# Side-chain swaps in a minibinder for a Paenibacillus ComF family protein

The target is a ComF family protein from Paenibacillus.

Target sequence: MINRSAVRYDATIREWLALYKYRGNEALEPLLGAILHIAYRGLRAQLTRNGPGAASLRFDAMVPVPVSELRLLERGFNQAERLAAHLAAAENLPLWDVLRRVRHSGKQSNKTRGARMRDTRHLFAADVSFMTSRLQQLRERGSAAADPAGCRLLLIDDIYTTGSTANACAEALLIAMKKAAPAMTVEIYCLTVARS

Starting binder sequence: MKEKSLEKALKKAAKALLDFIDKVVSGELSDDDIEEDFEDLVDFLEDAVGGDSFGKKILKLLRKVMENFFEDDDWEN

Modelled complex:
């Protein structure tokens, strides 16, 4: 998984993220969006230097990482979605809000070790019908969806640590894409505000 | 009214940051020009966000972002 971050995680960035997340300081969104946008431009430049040409480095959609229900209740919004929407609008790219967290209703207790050892690969899912609809919209725009060879997606989150969340999200997207368009090659990258 | 002034300042700062980054990634600036333009950018940002406690925190964040951008010239995979 390739990830690019705007800044290294430290006490300073933690303070800023807390101001944005918990105090409803939505006026900070232009600032946080801009620093994420800087990371985006850096990622594109990196891929251009290492790829066959500038035109081959278009992203087809941005995919926000879903927030947990607990955090949604605490904050009232999904920070990754808000920042991804800001960037997607600025770059004129679609926002694919297609990932969800898998809920556990307590029935996992019938699994002895599975529930306690929890496989991170199953924490997220993407809706196949949503993926199919989103791919059709790309075809109608006359973009990468008209080329069955590839679809390039950008995961958006606030913090990158071990990459376990990004990998779980990418796996969910790959599973849904395999069902929606089995012949399509999918590239998934990650863009975050901070990395530790 | 202060909130609108802050939003305008942040948008102005964001545009300046992105314009600078576009010049850097295009390859049209030498290393010496980049360093000089970075210091000019820092001065511009200081004027735009103000010298109060909140403005100083904004500048600290922006400096960290720019330092990280240049430290990651290889742009981690």
């Amino acid at each position: 998984m390739i990830n690019r971050s705007a800044v290294r995680y430290d006490a300073t960035i933690r303070e800023w993220l807390a101001l944005y997340k918990y105090r409803g300081n939505e006026a900070l969104e232009p600032l946080l969006g801009a620093i994420l946008h800087i990371a985006y431009r850096g990622l594109r430049a990196q891929l251009t230097r290492n790829g066959p040409g500038a035109a081959s480095l278009r992203f087809d959609a941005m995919v926000p990482v879903p927030v947990s229900e607990l955090r949604l209740l605490e904050r009232g919004f999904n920070q990754a979605e808000r920042l991804a929407a800001h960037l997607a609008a600025a770059e004129n790219l679609p926002l694919w809000d297609v990932l969800r967290r898998v809920r556990h209703s307590g029935k996992q207790s019938n699994k002895t070790r599975g529930a306690r050892m929890r496989d991170t690969r199953h924490l997220f899912a993407a809706d196949v019908s949503f993926m199919t609809s989103r791919l059709q919209q790309l075809r109608e725009r006359g973009s990468a969806a008209a080329d069955p060879a590839g679809c390039r997606l950008l995961l958006i989150d606030d913090i990158y640590t071990t990459g376990s969340t990004a990998n779980a999200c990418a796996e969910a997207l790959l599973i849904a894409m395999k069902k929606a368009a089995p012949a399509m090659t999918v590239e998934i990258y990650c863009l975050t505000v901070a990395r530790s | 009214m202060k909130e609108k002034s802050l939003e305008k300042a942040l948008k102005k700062a964001a545009k300046a940051l992105l314009d600078f980054i576009d010049k850097v990634v295009s390859g049209e600036l030498s290393d010496d020009d980049i360093e000089e333009d970075f210091e000019d950018l820092v001065d511009f940002l200081e004027d735009a966000v103000g010298g109060d406690s909140f403005g100083k925190k904004i500048l600290k964040l922006l400096r960290k972002v720019m330092e990280n951008f240049f430290e990651d010239d290889d742009w981690e995979n």

Every structure and binding effect described here was computed, and none was measured.

## Round 1

The predicted outcome of L10S/K60E/D72M was no real change in binding, so the starting design remained the current lead. In the binder's first helix, L10 had packed against target L31. Serine kept that contact, reached target P30 and hydrogen-bonded to the backbone of target A27. In the third helix, E60 added a hydrogen bond to target T12, and M72 settled against target R4. Binder W75 lost target Q46, so gains and losses may have cancelled.

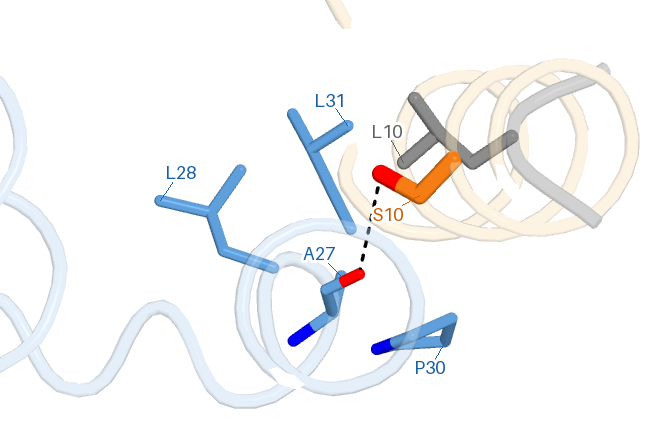
L10S beside target A27, L28, P30 and L31, with the old side chain gray, the new one orange and target residues blue. Each close-up shows one of several predicted models, with close polar atoms joined by dashes; the text goes by what most predictions agree on, which may be fewer bonds.

## Round 2

Owing to K64Q/V65A/E71S, the modelled complex weakened, and the swaps were dropped. All lay in the third helix. K64 had formed a salt bridge with target D10, whereas glutamine turned toward target V7 and R8. V65 had packed against target I35 and I38, but the smaller alanine reached only I35, plausibly leaving this hydrophobic patch underfilled. Position 71 hardly met the target in either form.

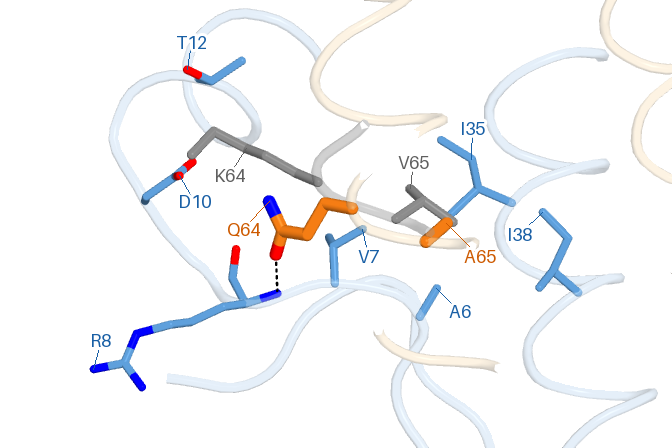
K64Q and V65A near target V7, R8, D10, I35 and I38.

## Round 3

When A14G/K57R/L62F was introduced, the predicted verdict for binding was improvement, and this variant became the current lead. In the third helix, L62 had packed against target L31, and the larger phenylalanine covered target I35 as well. K57 had made a salt bridge with target E15 and packed on and hydrogen-bonded to target W16, while arginine only grazed them. Position 14, in the first helix, stayed marginal. Fuller hydrophobic packing by F62 is a reasonable explanation, although no variant isolated it.

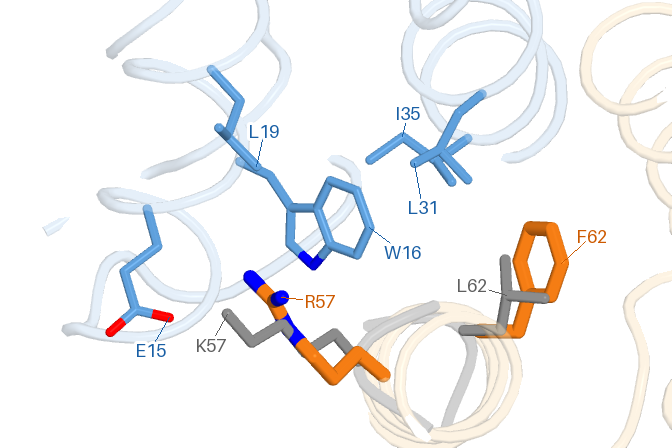
K57R and L62F with target E15, W16, L19, L31 and I35.

## Round 4

The D22E/R57L/I58L variant was set against the current lead, and its predicted binding was far inferior. E22, in the first helix, preserved the salt bridge to target R41, though not the packing. L57 lay against target E15 and W16, and L58 kept isoleucine's partners, target W16 and L31. Elsewhere, binder L18, V25 and F62 lost target I38, A45 and I35, respectively, while new contacts formed near the binder's N-terminus. Conservative swaps may thus have helped shift the whole binder into a poorer fit.

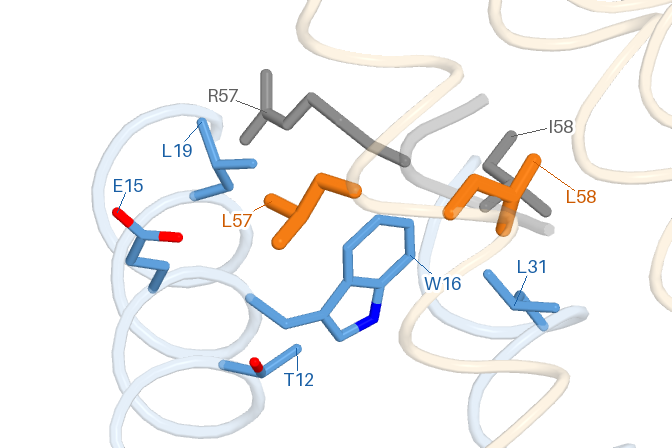
R57L and I58L near target E15, W16, L19 and L31.

## Round 5

The computed outcome of R57Q/L61I/E76F was a loss of binding. L61, in the third helix, had packed against target W16, L31 and I35. Isoleucine, which branches closer to the backbone, gained target I13 but lost I35, suggesting that shape mattered as well as hydrophobicity. Q57 only brushed target W16, and position 76, in the binder's tail, found no lasting partner before or after.

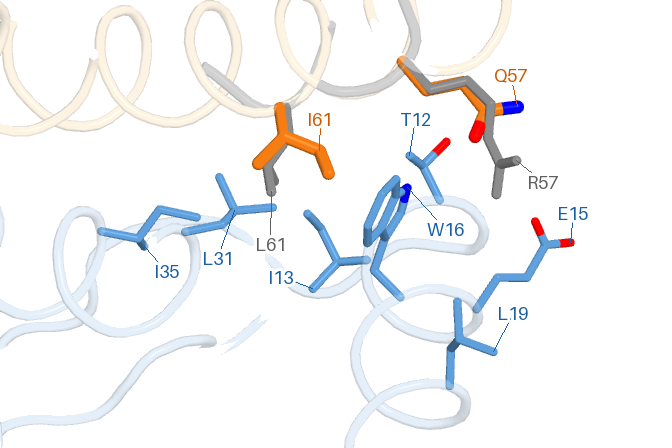
L61I and R57Q with target I13, E15, W16, L31 and I35.

## Round 6

Owing to L6P/L18K/I21N, the predicted complex weakened greatly. No reliable binding arrangement emerged, so the new contacts could not be read. In the current lead's first helix, both L18 and I21 packed against target I38, and L18 also met target H37. Charged or polar replacements probably suited that greasy surface poorly, and proline at position 6 may have disturbed the helix.

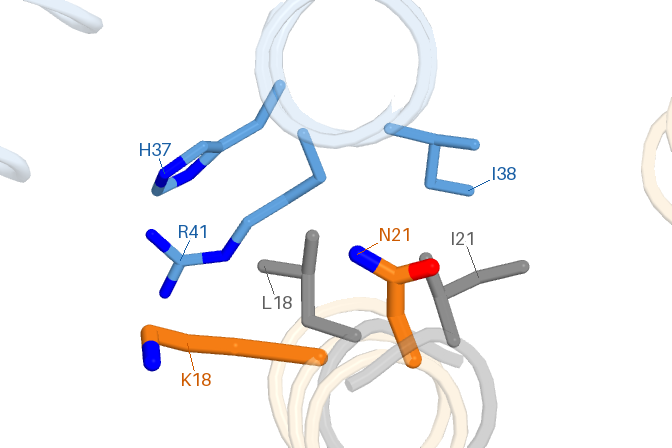
I21N and L18K near target H37, I38 and R41, with the variant laid onto the earlier design's pose.

## Round 7

With L18T/D72Y/N77Y introduced, the modelled verdict for binding was impairment. The shorter, more polar T18 kept target H37 but no longer reached target I38. Y72 packed against target R4 and hydrogen-bonded to the backbone of target N3, while Y77 in the tail found no steady partner. The new contacts apparently could not offset thinner coverage of I38.

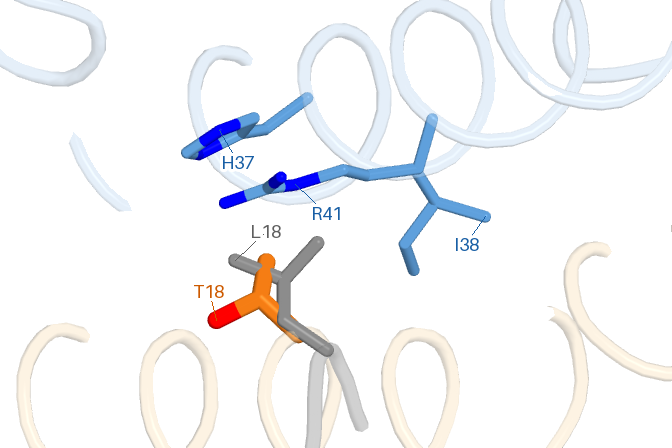
L18T beside target H37, I38 and R41.

## Round 8

The L61M/N68S/F69W variant was compared with the current lead, and its computed binding was much poorer. The model could not place it with confidence. All the swaps altered contact residues in the third helix: L61 had sat among target W16, L31 and I35, N68 had hydrogen-bonded to the backbone of target S5 and A6, and F69 had covered target I38 and G42. Serine may have been too short for those bonds, or tryptophan too bulky for that surface.

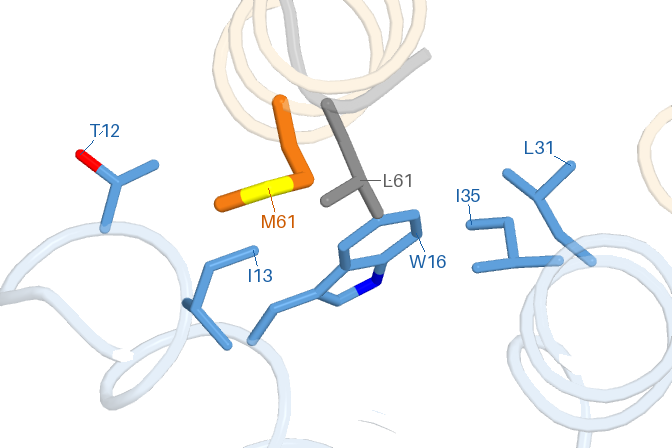
L61M among target T12, I13, W16, L31 and I35.

## Round 9

The predicted outcome of L10W/N68W/D74R was a large loss of binding, with no trustworthy placement on the target. Tryptophan at position 68 removed the amide that had bonded to the target backbone, and at position 10 it may have crowded target P30 and L31. D74, in the tail, had only skimmed target R49, and arginine there brought a like charge.

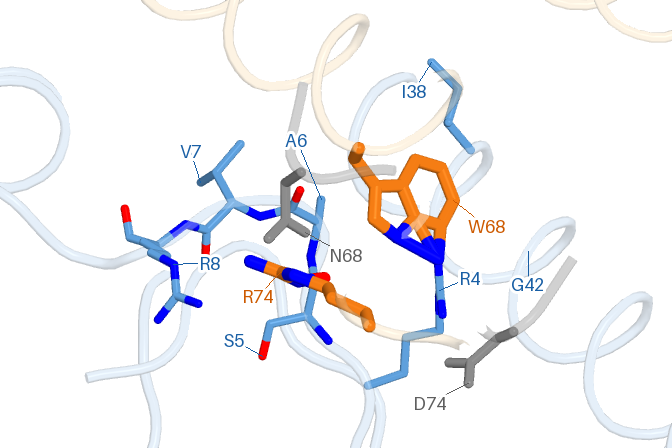
N68W and D74R near target R4, S5, A6, V7 and R8.

## Round 10

Owing to I21L/R57V/F62W, the modelled complex weakened sharply, and its arrangement became uncertain. F62 had fitted against target L31 and I35, where tryptophan may have exceeded the available room. I21L reshaped a side chain resting on target I38, and R57V put a residue of low helix propensity near target W16. Any of them could have contributed.

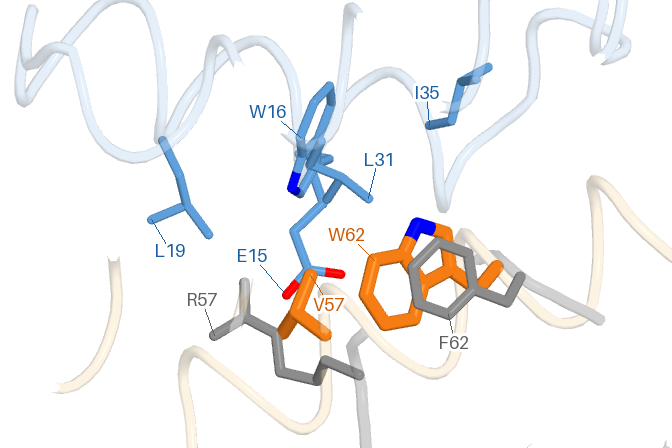
F62W and R57V with target E15, W16, L19, L31 and I35.

## Round 11

When F54L/L61I/E76H was introduced, the predicted verdict was severe impairment of binding. L54, in the third helix, still met target W16, but without an aromatic ring. I61 held target W16 and I35 and this time lost L31, again failing to span leucine's patch. H76 made no stable contact, and binder R57 gained a salt bridge to target E15. These modest changes did not fully explain so large a drop.

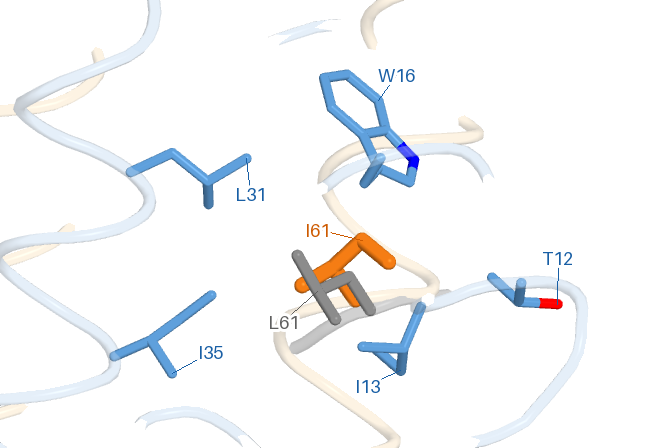
L61I among target T12, I13, W16, L31 and I35.

## Round 12

Set against the current lead, F54R/V65I/D74Y showed far inferior predicted binding and could not be positioned reliably. F54R replaced a ring packed on target W16 with a flexible, charged chain. V65 had nestled among target V7, I35 and I38, where even one extra carbon might have been too much. The tail swap altered a residue that had scarcely reached the target.

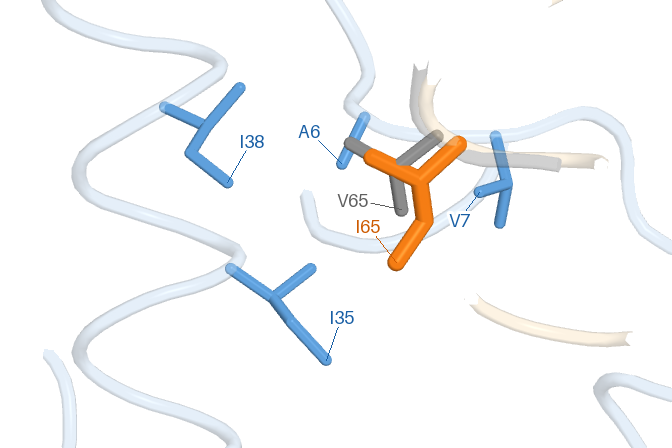
V65I beside target A6, V7, I35 and I38.

## Round 13

The modelled outcome of L17M/R57E/D74W was a loss of binding. M17, in the first helix, retained leucine's contact with target I38, and W74 gained packing against target R4. E57 only grazed target T12 and W16. Its negative charge near target E15 may have been unfavorable, but the contacts themselves offered no clear cause.

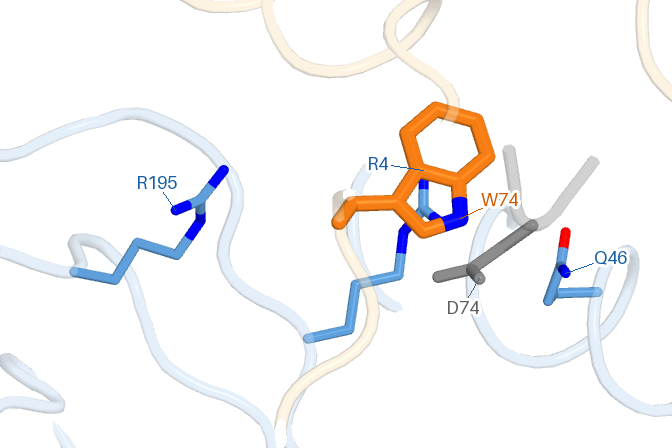
D74W near target R4, Q46 and R195, with the old binder laid onto the new pose.

## Round 14

Owing to F54L/R57A/L61S, the predicted complex weakened drastically, leaving no dependable model of the interface. Each swap shrank a side chain on or near target W16. Small, polar serine at position 61 probably also left target L31 and I35 poorly covered.

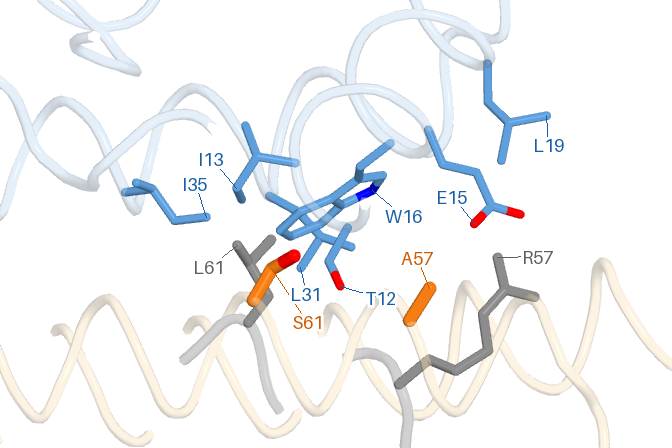
L61S and R57A with target E15, W16, L31 and I35.

## Round 15

Once K64Q/D72M/D73V was introduced, the computed verdict for binding was improvement, making this the current lead. Q64 replaced the salt bridge to target D10 with a hydrogen bond and kept its packing on target T12. At the end of the third helix, the aspartates had barely reached the target. Now M72 packed against target G42 and Q46, with a backbone hydrogen bond to Q46, and V73 made a backbone hydrogen bond to target R49.

These swaps plausibly extended the interface along the target helix. Context mattered, however: K64Q had appeared in a losing variant in round 2, and D72M in a neutral one in round 1, each with different contacts.

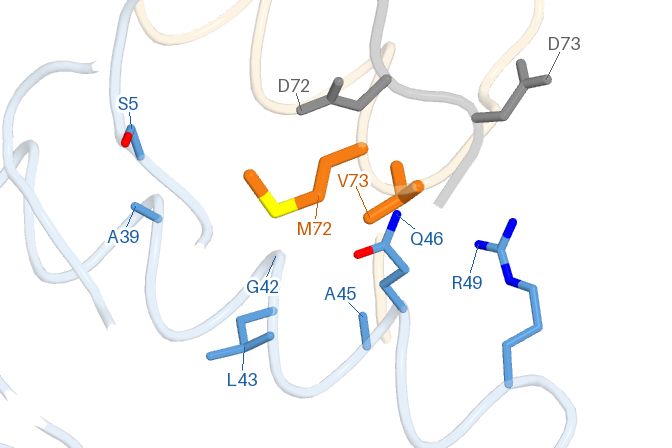
D72M and D73V near target G42, A45, Q46 and R49.

## Round 16

The R57V/L61M/M72S variant was weighed against the current lead, and its predicted binding was far inferior. V57 gained packing on target T12 and W16, but M61 lost target T12 and L31. S72 hydrogen-bonded to target R4 and kept target G42 while giving up Q46. Binder Q64 also lost target D10 and T12, so the fit seems to have loosened along much of the third helix.

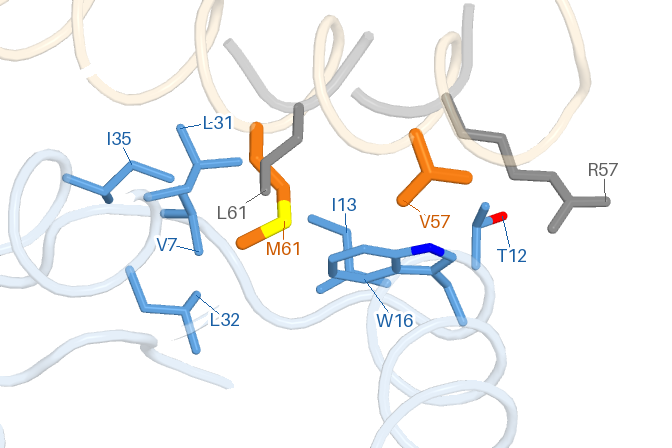
L61M and R57V with target T12, I13, W16, L31 and I35.

## The final design and what the target wants

The best design came from round 15 and carried A14G/K57R/L62F/K64Q/D72M/D73V. It was predicted to bind far better than the starting design, with a confidently modelled interface.

Final binder sequence: MKEKSLEKALKKAGKALLDFIDKVVSGELSDDDIEEDFEDLVDFLEDAVGGDSFGKRILKLFRQVMENFFEMVDWEN

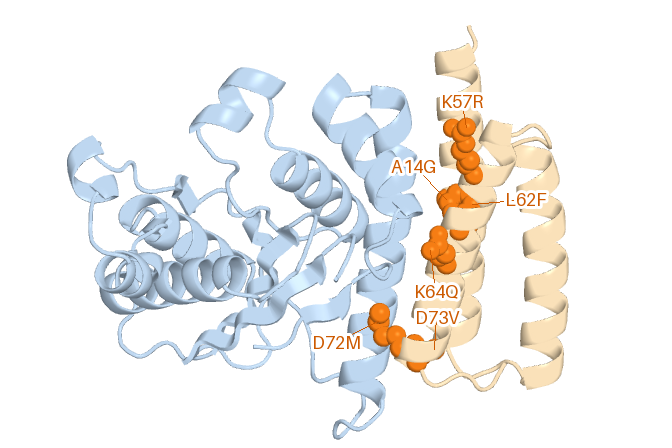
The whole final complex, with the target pale blue, the binder pale orange and side chains that differ from the start as orange spheres.

The predictions favor closely fitted hydrophobic side chains over target W16, L31, I35 and I38. The binder's third helix supplies F54, I58, L61, F62, V65 and F69, and its first helix adds L10, L17, L18 and I21. Leucine at 61 looks especially worth keeping, since every variant replacing it fared worse.

Around this core, the models favor an acid at binder position 22 for target R41, an amide at 68 for the backbone of target S5 and A6, and a hydrogen-bond donor at 64 for target D10. Uncharged M72 and V73 carry the interface out to target Q46 and R49. A basic residue at 57 is also favored, although arginine makes little direct contact there.

The predictions argue against shrinking the core or making it polar, against tryptophan at binder positions 10, 62, 68 or 69, and against relying on aromatic additions to the tail. Because the swaps always came in groups, each of these single-position preferences remains an inference.